A lone tryptophan lies beside an exposed strand on the target, a nucleotide-binding universal stress UspA family protein from Helcobacillus. The binder is a 64-residue minibinder. All structures and effects on binding described here are presumably fair estimates from a structure prediction model, and none has been measured.

Target sequence: MSIVVGYIPTAEGDAALGAALAWAESSGSSVVIANLQRGSSPDPRHATADQLESARARGTEAGLSVAVRTVQVPEDVSTSTGLIRLVEEEGADALTIGVRRNREFAPHLLGSTVQHILLDAPCDVLVA

Starting binder sequence: PIINEGGGYILIFKNKKNIPYIELSKKDFKEIGKEYLEDLAKKFGFKMTIEEKDNEIIVYAYEQ

Backbone model:
């Protein structure tokens, strides 16, 4: 069993990671951290290597198997398409995404992106 | 649902025939509250319908 988590180094991305790790721990699943990257230019919102290693270490310190995969999408393509493709490639049993409670959706996870994921992902979707 | 750090909830959406839904115990539904779920559905652009079964609550999120 595996769970994919859509990760960006923000409060909602960290919440999604925490949710994925908790679920993986209770279910005995492995975790795939989807390093979300939009466009080809440097973007301070993208995770650094240190941030990705810190995210991966949270899982391995809990005794979980954790991998990191980069999800690269052009600027004019929704990250939901990239996440759904990764879930299909991994044969994942769940996809975890984070949404902000107190304002509009994160720059990489717009409301239409969340709707697309909930309708089209071929697995359970954990919304954190 | 798993309670997230910071006091939010982790909701598990399943999908059947292109209808996303959440299964909740009656205890969890009471704790989370109908208004929270309705607000979330509005933010995602879904119409929400709640079905009570013997031992659980099913919350459907229909595409509008």
């Amino acid at each position: 069993m595996s769970i994919v988590v859509g990760y960006i180094p923000t409060a909602e991305g960290d919440a999604a990671l925490g949710a994925a790790l908790a679920w993986a721990e209770s279910s005995g699943s492995s975790v795939v951290i989807a390093n979300l990257q939009r466009g080809s230019s440097p973007d301070p919102r993208h995770a650094t290597a240190d941030q990705l290693e810190s995210a991966r270490a949270r899982g391995t310190e809990a005794g979980l198997s954790v991998a990191v995969r980069t999800v690269q999408v052009p600027e004019d393509v929704s990250t939901s398409t990239g996440l759904i493709r990764l879930v299909e490639e991994e044969g994942a049993d769940a996809l975890t995404i984070g949404v902000r409670r107190n304002r509009e959706f994160a720059p990489h996870l717009l409301g239409s992106t969340v709707q697309h994921i909930l309708l089209d992902a071929p697995c359970d979707v954990l919304v954190a | 649902p798993i309670i997230n750090e910071g006091g939010g909830y982790i909701l598990i959406f399943k999908n059947k025939k292109n209808i996303p839904y959440i299964e909740l115990s009656k205890k969890d539904f009471k704790e989370i509250g109908k208004e929270y779920l309705e607000d979330l559905a509005k933010k995602f652009g879904f119409k929400m319908t709640i079905e009570e079964k013997d031992n659980e609550i099913i919350v459907y999120a229909y595409e509008q």

At the start, the binder's first strand pairs with the target strand, L11 and F13 forming backbone hydrogen bonds with target V127 and V125. Binder I10 and I12 cover the side bearing target W23 and L126, while binder F13, P20 and F46 gather around target L118. Each design is built on, and compared with, the best so far, called the baseline.

## Design 1: positions 11, 13, 46 and 63

With L to K at position 11, F to W at 13, F to R at 46 and E to L at 63, binding is expected to decrease relative to the baseline. The model no longer places the binder reliably. Losing the phenylalanines that cover target L118 and its neighbours may contribute, but no single substitution can be blamed.

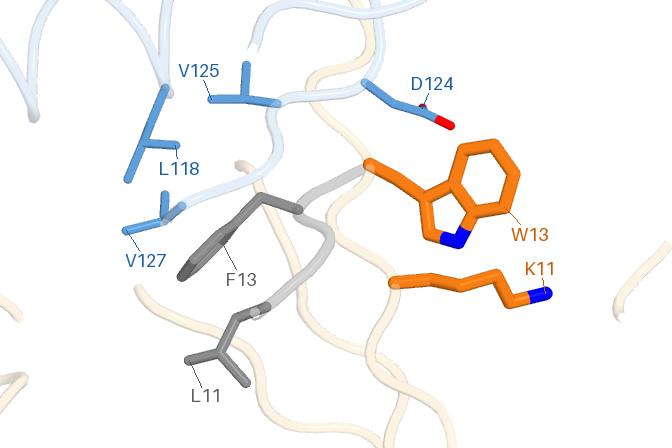
F to W at 13 and L to K at 11 are overlaid on the earlier pose, with old side chains gray, new ones orange, and target L118, D124, V125 and V127 blue. Here and below, any dashes link polar atoms that lie close in one sampled model; the text follows the consensus of the predictions, so the two can differ.

## Design 2: position 4

N to Q at position 4 seems to diminish predicted affinity greatly. The loop asparagine only grazes target A15 and A128, yet with glutamine the binding geometry becomes uncertain. Such light contacts do not explain the cost of one added methylene.

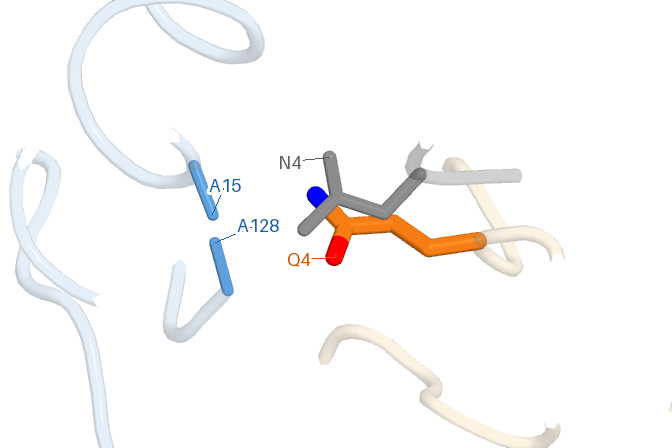
N to Q at position 4 is shown with target A15 and A128.

## Design 3: position 63

For the modelled complex, E to P at position 63 is a strongly affinity-enhancing change. Both residues rest against target L119 from the binder's fourth strand. Elsewhere, binder Y36 gains a hydrogen bond to target R100, and binder L40 and K43 meet target F105. Proline may suit the nonpolar leucine better than a carboxylate does, and its rigidity may help seat the binder. This design becomes the baseline.

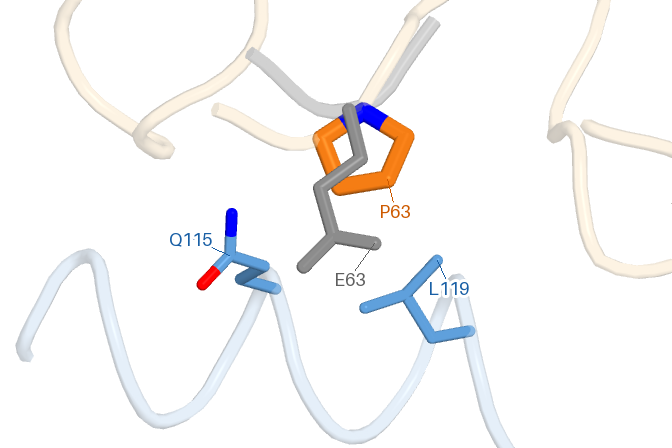
E to P at position 63 is shown with target Q115 and L119.

## Design 4: position 11

Under L to R at position 11, the prediction is that interaction with the target will be heavily disfavoured. Leucine pairs with target V127 through its backbone, whereas the arginine design finds no dependable placement. Arginine offers the same backbone groups, so its long, charged side chain is presumably unwelcome beside the paired strands.

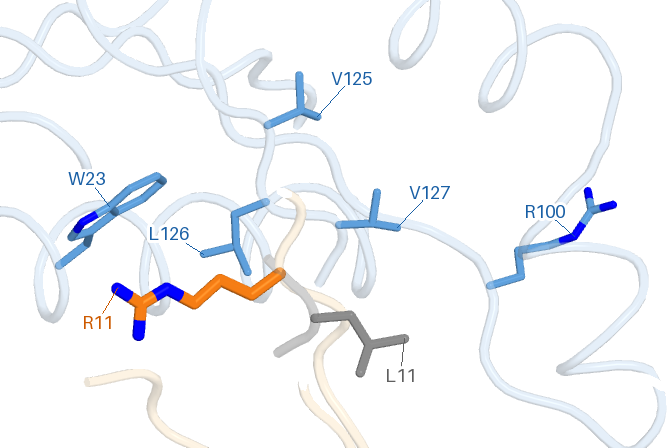
L to R at position 11 appears with target W23, R100 and V125 to V127.

## Design 5: position 5

E to F at position 5, compared with the baseline, is predicted to reduce affinity. The loop glutamate has no lasting target contact, while phenylalanine settles on the target helix at A19 and A22. Binder F44 adds a backbone hydrogen bond to target Q115, but binder Y36 and L40 lose their links to target R100 and F105. The new contacts apparently fail to repay those losses.

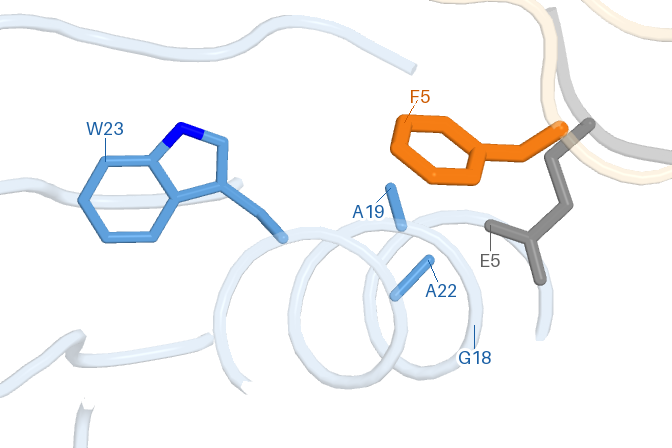
E to F at position 5 appears beside target G18, A19, A22 and W23.

## Design 6: positions 5, 12, 40 and 44

The substitutions evaluated are E to M at position 5, I to G at 12, L to F at 40 and F to I at 44, and the result is a much looser predicted binder than the baseline. No trustworthy complex emerges. Previously, binder I12 touches target L126, binder L40 meets target F105, and binder F44 covers target V99 and V114. Glycine could loosen the strand and isoleucine could underfill the space at 44, but their effects cannot be separated from the others.

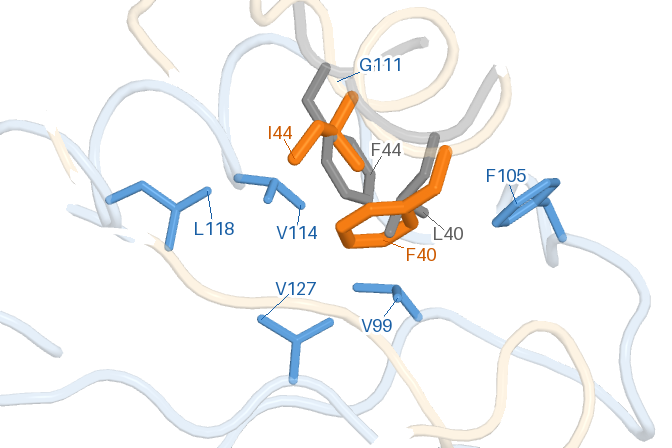
F to I at 44 and L to F at 40 are overlaid on the earlier pose, near target V99, F105, V114 and V127.

## Design 7: position 44

Once F to Q at position 44 is introduced, binding is expected to fall sharply. From the binder's second helix, glutamine still reaches target V99 and V114, but a polar amide is probably a poor partner for these valines. Binder Y36 also loses its hydrogen bond to target R100, and binder L40 and K43 leave target F105, suggesting that the ring helps position the whole helix.

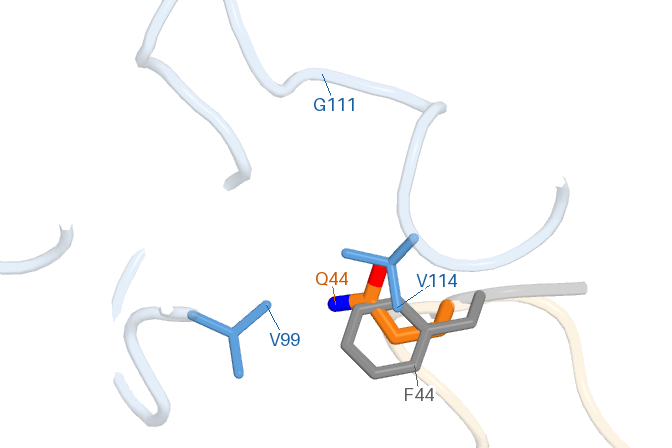
F to Q at position 44 is shown with target V99, G111 and V114.

## Design 8: positions 5, 13, 14 and 43

Together, E to L at position 5, F to L at 13, K to R at 14 and K to I at 43 seem to diminish modelled affinity severely. In the baseline, F13 lies on target L118 and V127, K14 forms a salt bridge with target D124, and K43 leans on target F105, while E5 lacks a steady partner. The new design cannot be docked with confidence, leaving the responsible substitution unknown.

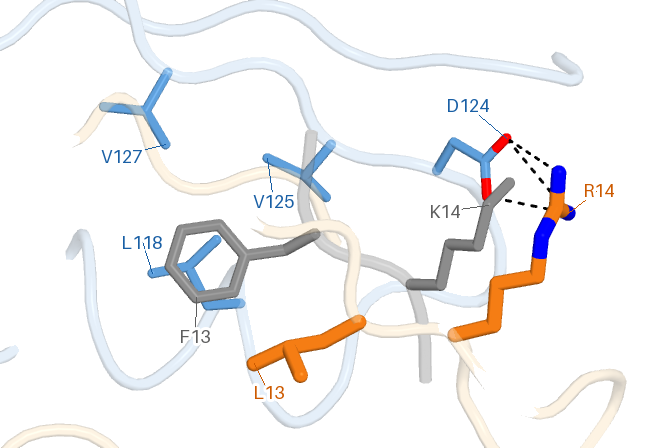
F to L at 13 and K to R at 14 appear with target L118, D124, V125 and V127.

## Design 9: position 12

In the predicted complex, I to Y at position 12 is a strongly affinity-reducing change. Tyrosine keeps isoleucine's contact with target L126 and adds target W23, but the binder shifts. Binder N15 and Y36 lose hydrogen bonds to the target's L119 backbone and R100, and binder L40 leaves target F105. The ring may be too bulky to fit without displacing the strand.

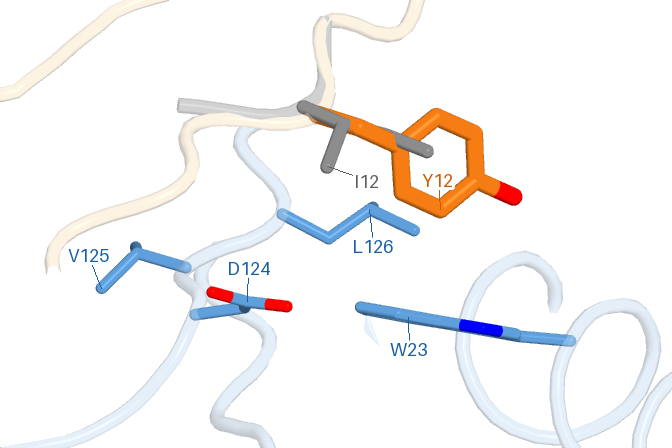
I to Y at position 12 is drawn with target W23 and D124 to L126.

## Design 10: position 36

With Y to F at position 36, the model indicates that interaction will be greatly disfavoured. Tyrosine, on the second helix, hydrogen-bonds to target R100, whereas phenylalanine simply rests against target R101. The two differ only by a hydroxyl, which points to the value of a polar partner for this arginine-rich loop.

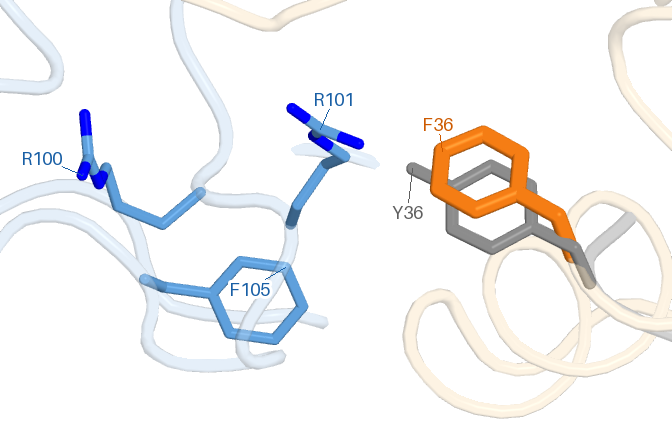
Y to F at position 36 is shown with target R100, R101 and F105.

## Design 11: positions 10, 11, 12 and 40

The combination of I to D at position 10, L to F at 11, I to L at 12 and L to F at 40 is predicted to enhance affinity over the baseline. In the loop, D10 keeps target A128 but gives up A19 and L126. Binder F11 preserves the backbone bond to target V127, and binder L12 reaches target W23 as well as L126. Binder F40 adds target V127 to its contact with F105, while binder F44 gains target L109 and G111. Fuller hydrophobic packing may explain the gain, although no substitution is isolated. All four enter the baseline.

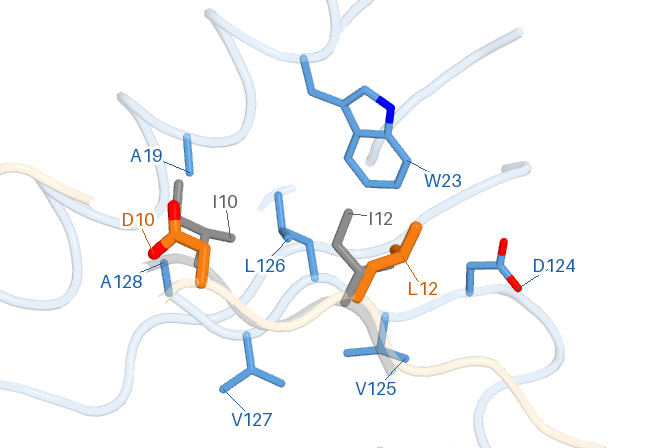
I to D at 10 and I to L at 12 appear with target A19, W23 and D124 to A128.

## Design 12: position 20

Here P to E at position 20 is evaluated, and the computed result is a far looser binder than the baseline. Proline, in the second strand, sits against target L118 and L119, while the glutamate design has no well-defined bound position. Placing a charge against two leucines is probably costly, and losing proline's backbone constraint may also matter.

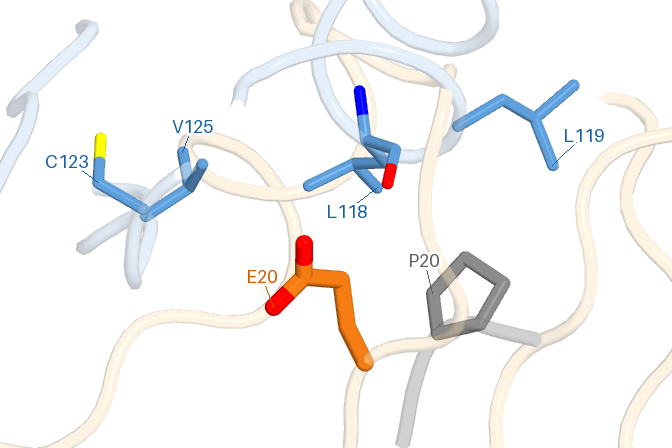
P to E at position 20 is overlaid on the earlier pose, beside target L118, L119, C123 and V125.

## Design 13: position 2

Once I to H at position 2 is made, binding is expected to increase relative to the baseline. Neither residue holds a persistent target contact. Nearby, binder E5 gains a hydrogen bond to the backbone of target A15, while binder N15 loses one to the backbone of target L119. The benefit is presumably indirect, perhaps arising from the arrangement of the N-terminal loop. The histidine is carried forward.

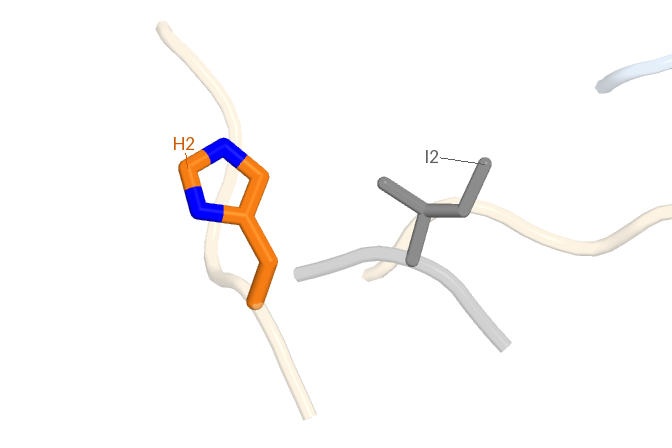
I to H at position 2 is shown with the old binder laid onto the new pose and no target residue near enough to draw.

## Design 14: position 39

D to Q at position 39 seems to diminish predicted affinity. Either side chain merely brushes target F105 from the second helix. Binder E5, however, loses both its hydrogen bond to target A15 and a salt bridge with target R58. The local contacts do not account for this remote effect.

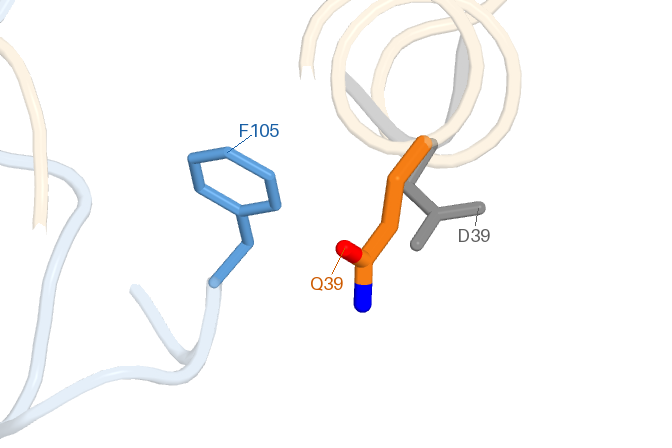
D to Q at position 39 appears beside target F105.

## Design 15: position 13

For the binder in its modelled complex, F to L at position 13 reduces affinity by a large margin. Leucine retains the contacts with target L118 and V127 and the backbone bond to V125. Binder N15 regains its bond to target L119 as binder E5 loses its bond to target A15. With its partners unchanged, the smaller side chain probably fills the space between target helix and strand less completely.

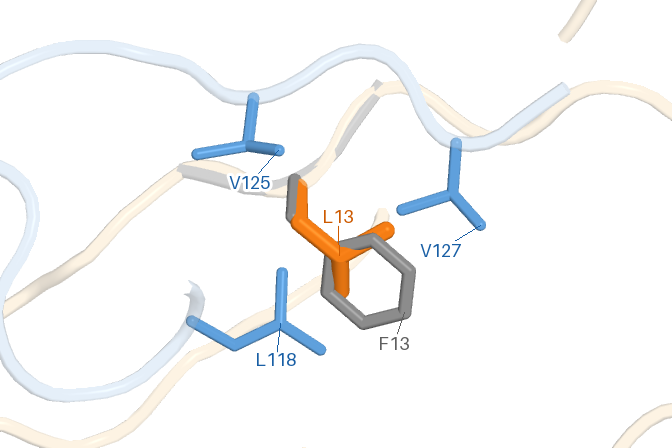
F to L at position 13 is drawn with target L118, V125 and V127.

## Design 16: position 46

Under F to I at position 46, interaction is predicted to be strongly disfavoured. From the third strand, phenylalanine spans target Q115, L118 and L119, but isoleucine reaches only Q115. Binder K14 gains packing against target D124, while binder N4 and E5 withdraw from target A128 and A15. The shorter, branched side chain appears unable to cover the leucine pair.

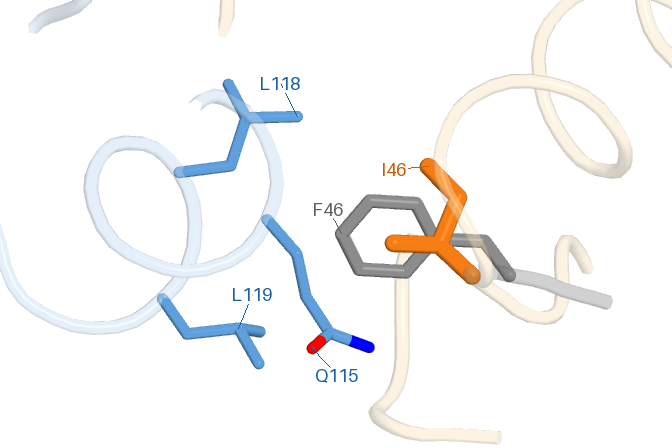
F to I at position 46 is shown with target Q115, L118 and L119.

## What the predictions favour

The best overall is design 13, predicted to bind far better than the start, with a confidently modelled interface. It carries I to H at position 2, I to D at 10, L to F at 11, I to L at 12, L to F at 40 and E to P at 63.

Final binder sequence: PHINEGGGYDFLFKNKKNIPYIELSKKDFKEIGKEYLEDFAKKFGFKMTIEEKDNEIIVYAYPQ

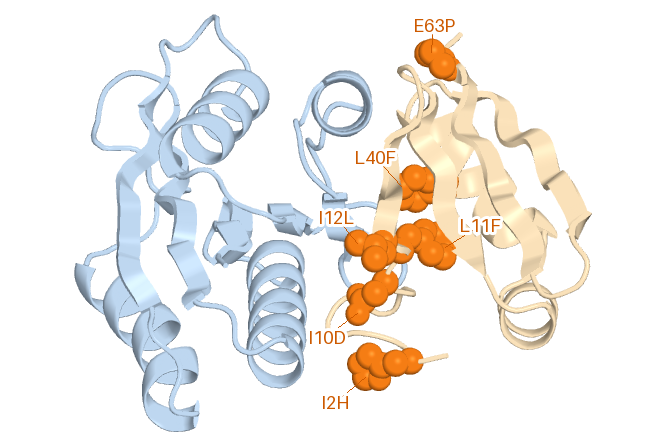
The final complex shows the target in pale blue and the binder in pale orange, with side chains that differ from the start as orange spheres.

The predictions favour a binder strand paired with target V125 and V127, surrounded by well-fitted hydrophobic side chains. Phenylalanine is preferred at binder position 13 against target L118 and V127, at 44 against V99 and V114, and at 46 across Q115, L118 and L119. Near those target leucines, proline outperforms glutamate at both binder positions 20 and 63. Binder L12, facing target W23, is favoured together with D10, F11 and F40, though only as a group.

Among the polar contacts, binder position 36 calls for tyrosine's hydroxyl near target R100. The best model also pairs binder K14 with target D124 and binder E5 with target A15 and R58, and histidine at binder position 2 seems to help indirectly.

The predictions argue against shrinking the anchoring rings, placing arginine at binder position 11 or tyrosine at 12, and lengthening binder N4 to glutamine. An added hydrophobic contact, as with phenylalanine at position 5, can still lower predicted affinity when contacts elsewhere give way.